Researcher: The target is a DUF952 domain-containing protein from Kitasatospora.

Target sequence: MIYHLAPLDDWLHDPGRPYAAASLLTDGFIHCSADEQTVLAVANAFFAEAQGPLMALLIEESLVEPMVKWEAPDGEPPAGATPGILFPHVYGRLNRTAVVGLEKLERGPDGRWATLLPWS

Starting nanobody, numbered sequentially along the chain: QVQLQESGGGVVGPGGSLRLACAFSGRTSRIYKVAWFRQTPGEERDFVAAINWKNGATSYGDFVEGRFTITRDNAKNTVNLQMNFLKPEDTADYYCAAVRGSANVVGLFYWGQGTQVTVSS

Modeller: The structures and binding effects, however plausible, are computed rather than measured.

Researcher: What do S102N and N104Q do in CDR3?

Modeller: The predicted effect is positive. Gln104 keeps asparagine's contacts with the target's Pro73, Asp74, Phe87 and His89. Its backbone hydrogen bond shifts from His31 to His89, and the bond to Ala72 disappears. Position 102 stays peripheral, so the longer amide at 104 may matter more, though neither substitution is isolated. Both enter the working design.

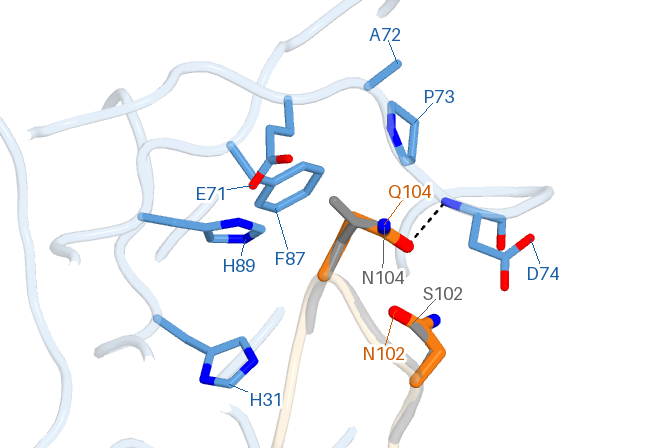
S102N and N104Q near His31, Asp74 and His89, with old side chains gray, new ones orange and target residues blue. Throughout, dashed lines are the polar contacts of just the one model drawn; only those that persist from model to model count as bonds in the text.

Researcher: And R27Y in CDR1, with A103S and V105L in CDR3?

Modeller: That is a poorer predicted binder. Tyr27 cannot replace arginine's salt bridge to the target's Glu49, a plausible cost. Ser103 bonds to Asp74 instead of His31, while Leu105 keeps valine's hydrophobic partners. The binder's Arg30 and Tyr32 also lose contacts.

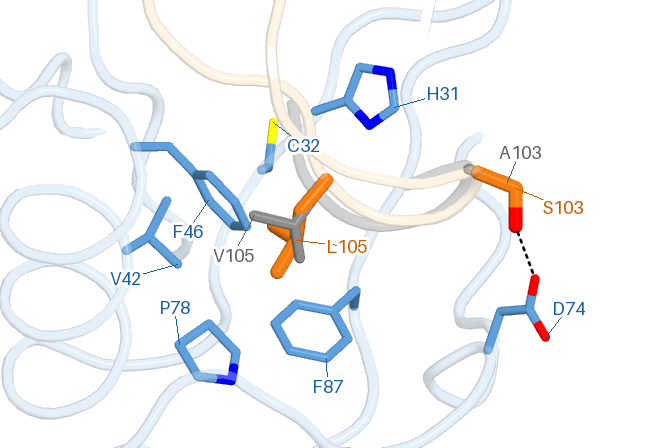
V105L and A103S beside the target's His31, Val42, Phe46 and Asp74.

Researcher: What about R30Y, G107P and F109Y?

Modeller: The modelled interface deteriorates sharply, leaving no reliable binding arrangement. Previously, Arg30 lay against the target's Phe46, Gly107 skimmed Phe46 and Phe47, and Phe109 covered helical Ala22, Ser23 and Thr26. Proline could restrict the loop's shape, but any of the three might be responsible.

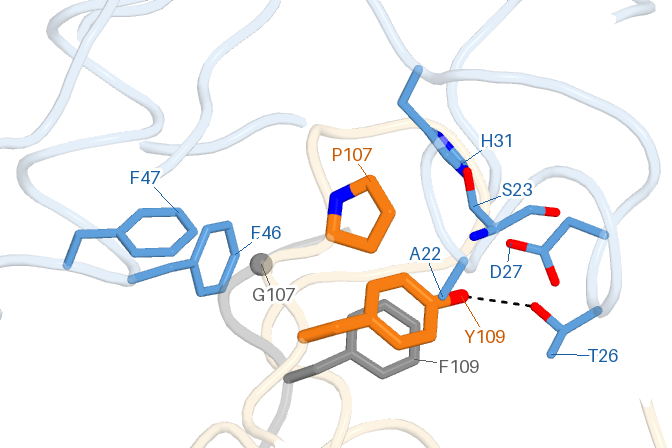
F109Y and G107P with the target's Ala22, Thr26, Phe46 and Phe47.

Researcher: Suppose R27Y is paired with F109E.

Modeller: The predicted effect is strongly negative. The salt bridge to the target's Glu49 goes again. Glu109 hydrogen-bonds to the backbone of Ala22, but gives up Ser23 and Thr26 and approaches the like-charged Asp10. Exchanging an aromatic surface for charge repulsion probably adds to the damage.

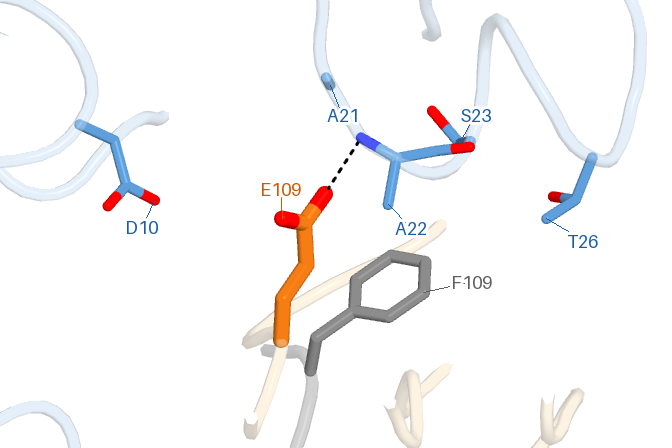
F109E near the target's Asp10, Ala22, Ser23 and Thr26.

Researcher: How do R100L and Q104E fare in CDR3?

Modeller: They are predicted to be highly deleterious, and the binder's placement becomes uncertain. Leucine cannot maintain Arg100's salt bridge to the target's Glu49. Glutamate brings negative charge to where Gln104 touched Asp74, so repulsion is a reasonable suspicion.

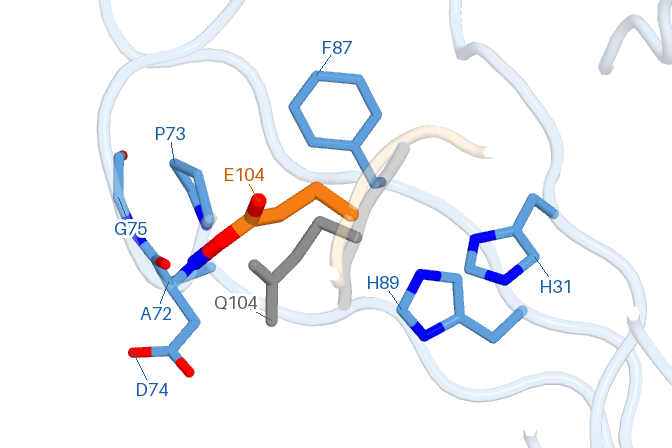
Q104E among the target's Pro73, Asp74, Phe87 and His89.

Researcher: What happens with V99I and N102G?

Modeller: Predicted binding is far poorer, with no dependable model of the complex. Val99 had no consistent partner and Asn102 only grazed the target's His31 and Asp74, so the contacts do not explain it. Glycine might make CDR3 too flexible.

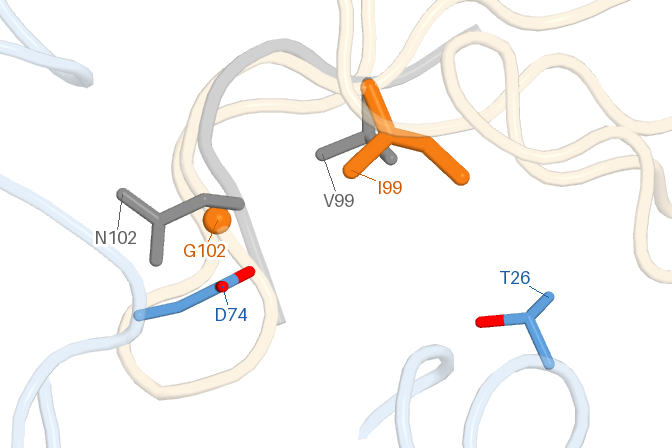
N102G and V99I with the target's Thr26 and Asp74.

Researcher: And A57D in CDR2 with V105I?

Modeller: The modelled interface improves. Ile105 meets the same target residues as valine: Val42, Phe46, Pro78 and Phe87. Its extra carbon may fill that hydrophobic pocket better. Position 57 makes no lasting contact before or after, though an indirect effect is possible. Both are carried forward.

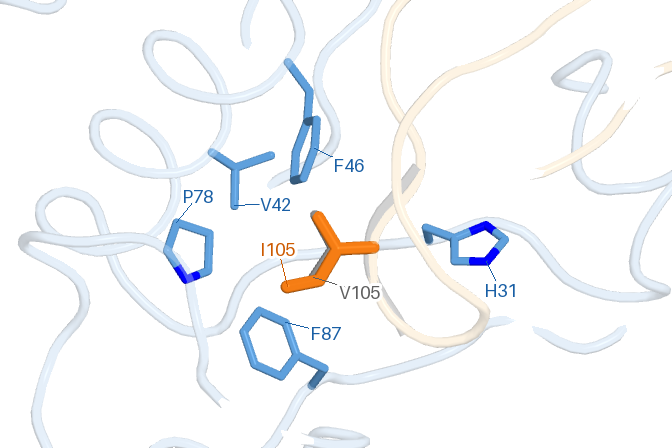
V105I amid the target's Val42, Phe46, Pro78 and Phe87.

Researcher: What does V99I do alongside L108W?

Modeller: The pair is predicted to be neutral. Ile99 reaches the target's Thr26. Trp108 keeps leucine's backbone bond to Phe46 and its contacts with Phe47 and Ala50, adding Pro7 and Gln51. Losses elsewhere, including the bond from the binder's Ala103 to His31, may offset this. The working design is unchanged.

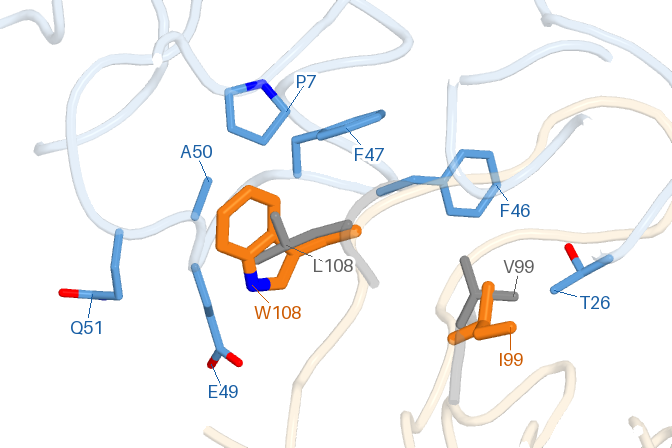
L108W and V99I near the target's Pro7, Thr26, Phe47 and Gln51.

Researcher: How about R100L, Q104S and I105V?

Modeller: The predicted effect is again neutral, and none is kept. Leu100 trades the salt bridge with the target's Glu49 for contact with Phe46. Ser104 bonds to the backbones of Ala72 and Asp74, while the smaller Val105 loses Pro78. Since R100L is tolerated here, glutamate at 104 looks the likelier cause of the earlier loss.

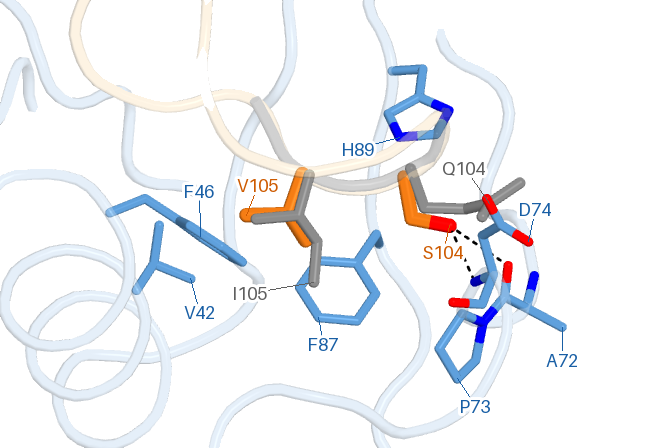
Q104S and I105V with the target's Val42, Phe46, Ala72 and Asp74.

Researcher: What about K33N in CDR1 with G101M in CDR3?

Modeller: This is a much poorer predicted binder, with no trustworthy orientation. Lys33 bonded to the target's Thr26 backbone and formed a salt bridge with Asp27, whereas asparagine is shorter and uncharged. Methionine also adds bulk where Gly101 brushed Phe46. Either could account for it.

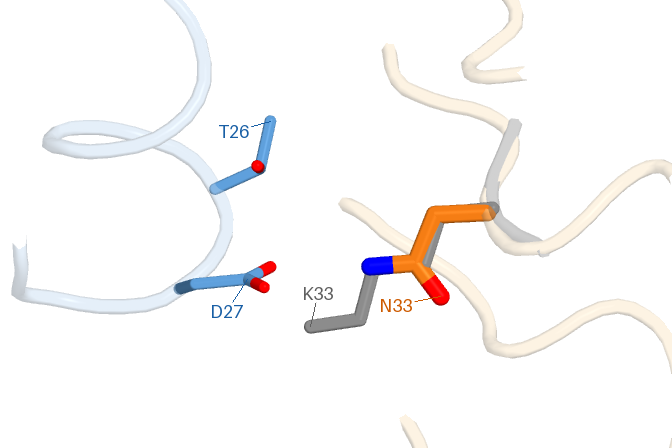
K33N overlaid on the earlier design's pose, beside the target's Thr26 and Asp27.

Researcher: Suppose R100L and Q104S come with L108W.

Modeller: Together they are predicted to be beneficial, and all three join the working design. Trp108 again extends to the target's Pro7 and Gln51. Ser104 keeps the hydrogen bonds to Asp74 and His89 and adds a backbone bond to His31, which the binder's Ile105 now touches too. Leu100 gives up Glu49 and only skims Phe46. Each appeared in a neutral trial, so the benefit seems to depend on the combination.

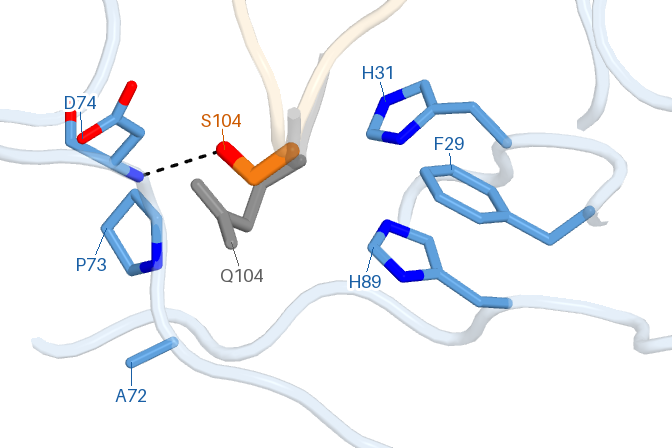
Q104S beside the target's His31, Pro73, Asp74 and His89.

Researcher: What follows from I105S and W108L?

Modeller: A large deterioration of the modelled interface. Ser105 retains the target's Val42 and Phe46 but loses His31, Pro78 and Phe87. Leu108 picks up Glu49 but drops Pro7 and Gln51. Leucine served in earlier working designs, so I suspect mainly the small, polar serine in a hydrophobic pocket.

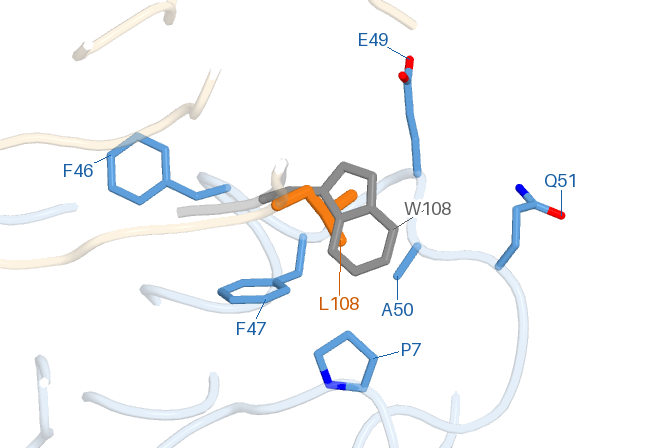
W108L with the target's Pro7, Phe47, Glu49 and Gln51.

Researcher: And N102V with S104H?

Modeller: The predicted effect is severely negative, and no convincing complex emerges. Asn102 rested against the target's Asp74, and Ser104 was hydrogen-bonded among His31, Asp74 and His89. A rigid histidine ring may fit poorly where serine and the amides fit, or branched valine may distort the loop.

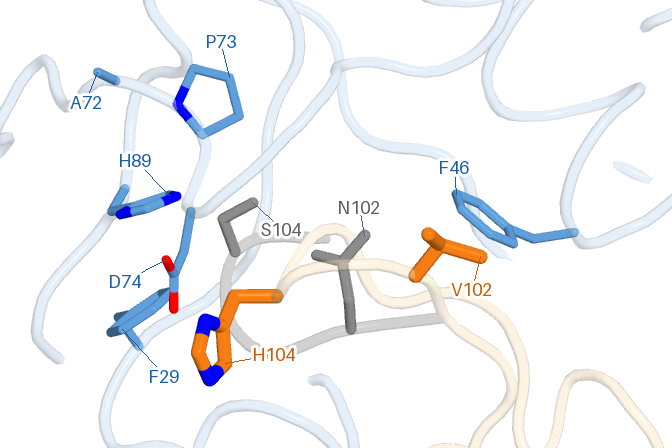
S104H and N102V near the target's Pro73, Asp74 and His89.

Researcher: How do A35L in CDR1 and F109M fare?

Modeller: They are predicted to be very deleterious. Leu35 makes fuller contact with the target's Thr26, but Met109 loses that residue, keeping only Ala22. In the binder's framework, Phe37 also loses Thr26, and Glu44 loses its salt bridge to Arg93. Leucine may crowd this helix, or methionine may be a poor replacement for a flat ring.

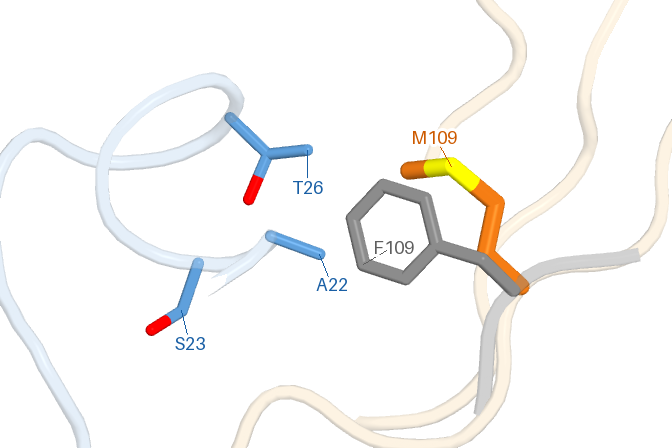
F109M beside the target's Ala22, Ser23 and Thr26.

Researcher: What about R30L with V99I?

Modeller: This is a better predicted binder, and both are adopted. Leu30 gives up arginine's bond to the target's Ala45 backbone and only brushes Ala45 and Phe46. Ile99 reaches Thr26, while the binder's Leu100 settles against Phe46 and Ala103 gains a backbone bond to Asp74. Closer CDR3 packing may explain the gain. It also suggests that N102G, rather than V99I, caused that earlier pair's loss.

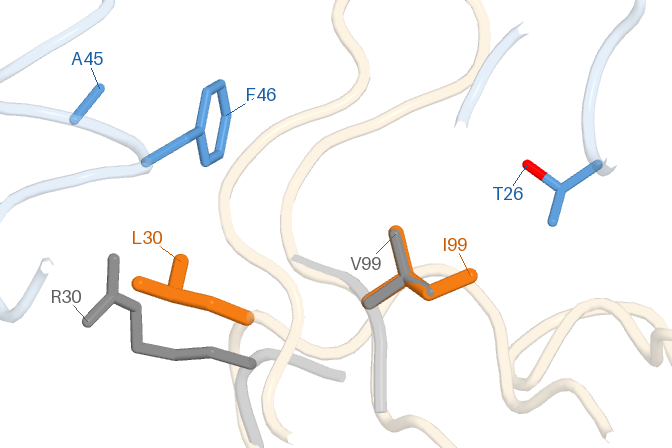
R30L and V99I with the target's Thr26, Ala45 and Phe46.

Researcher: And K33F, I105K and Y110K?

Modeller: The modelled interface deteriorates drastically, with no credible placement. Phe33 cannot form a salt bridge with the target's Asp27, Lys105 would put charge in the hydrophobic pocket, and Tyr110, which bonded to Glu49, is gone. Their separate costs are unknown.

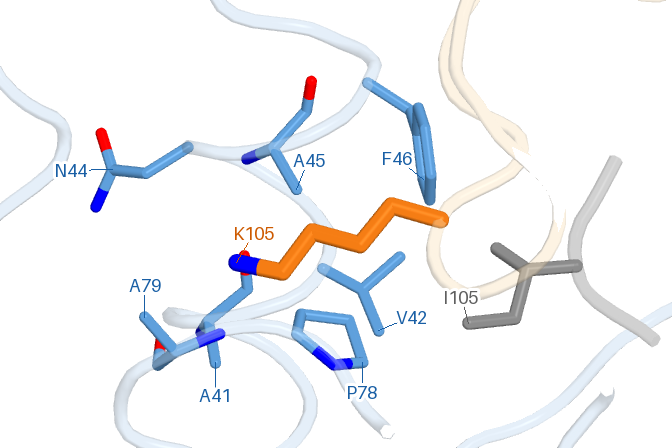
I105K overlaid on the earlier design's pose, near the target's Val42, Phe46 and Pro78.

Researcher: What do I105V and G107S do?

Modeller: The predicted effect is heavily negative, and the binding arrangement is unresolved. Ile105 occupied the pocket, while Gly107 lightly touched the target's Phe46 and Phe47. Valine was tolerated before, which points toward serine. Position 107 may need glycine's small size or backbone freedom, consistent with the proline trial.

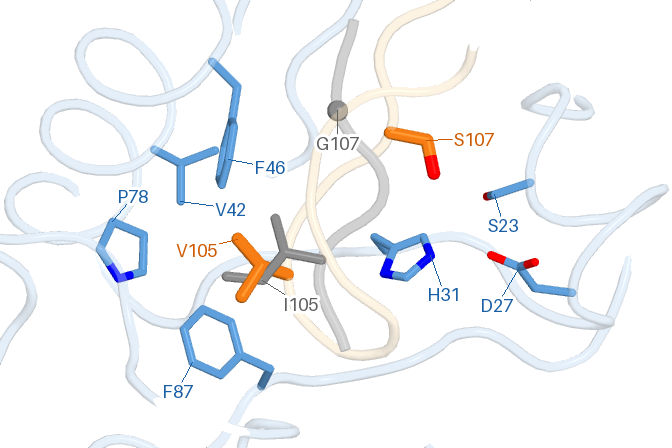
I105V and G107S among the target's His31, Val42, Phe46 and Phe47.

Researcher: Which design comes out best overall?

Modeller: The one carrying R30L, A57D, V99I, R100L, S102N, N104S, V105I and L108W. It is a far better predicted binder than the start, with a confidently modelled interface.

Final sequence: QVQLQESGGGVVGPGGSLRLACAFSGRTSLIYKVAWFRQTPGEERDFVAAINWKNGDTSYGDFVEGRFTITRDNAKNTVNLQMNFLKPEDTADYYCAAILGNASIVGWFYWGQGTQVTVSS

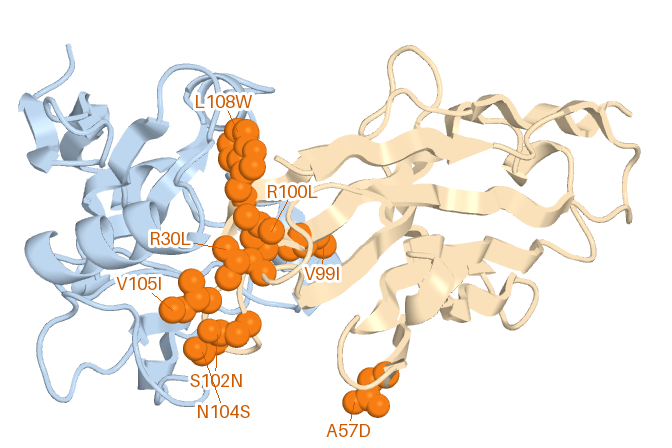
The final complex, with the target pale blue, the binder pale orange and side chains that differ from the start as orange spheres.

Researcher: So what does this target want from a binder?

Modeller: The predictions favor a largely hydrophobic CDR3 held by backbone hydrogen bonds. Isoleucine at 105 suits the target's pocket of Val42, Phe46, Pro78 and Phe87. Tryptophan at 108 spans Pro7, Phe47, Ala50 and Gln51, and is favored together with the binder's Leu100 and a small, polar Ser104 beside the target's Asp74 and His89. The binder's Phe109, Ile99 and framework Phe37 and Phe47 cover the helix around Thr26.

They also favor keeping the binder's polar anchors: Lys33 to the target's Asp27, Tyr110 to Glu49, and Glu44 to Arg17 and Arg93. They disfavor acidic residues at 104 or 109, histidine at 104, polar or charged residues at 105, glycine or valine at 102, and replacing Gly107 or Phe109. Because substitutions always come in groups, these preferences are inferred, and extra contacts alone do not guarantee better predicted binding.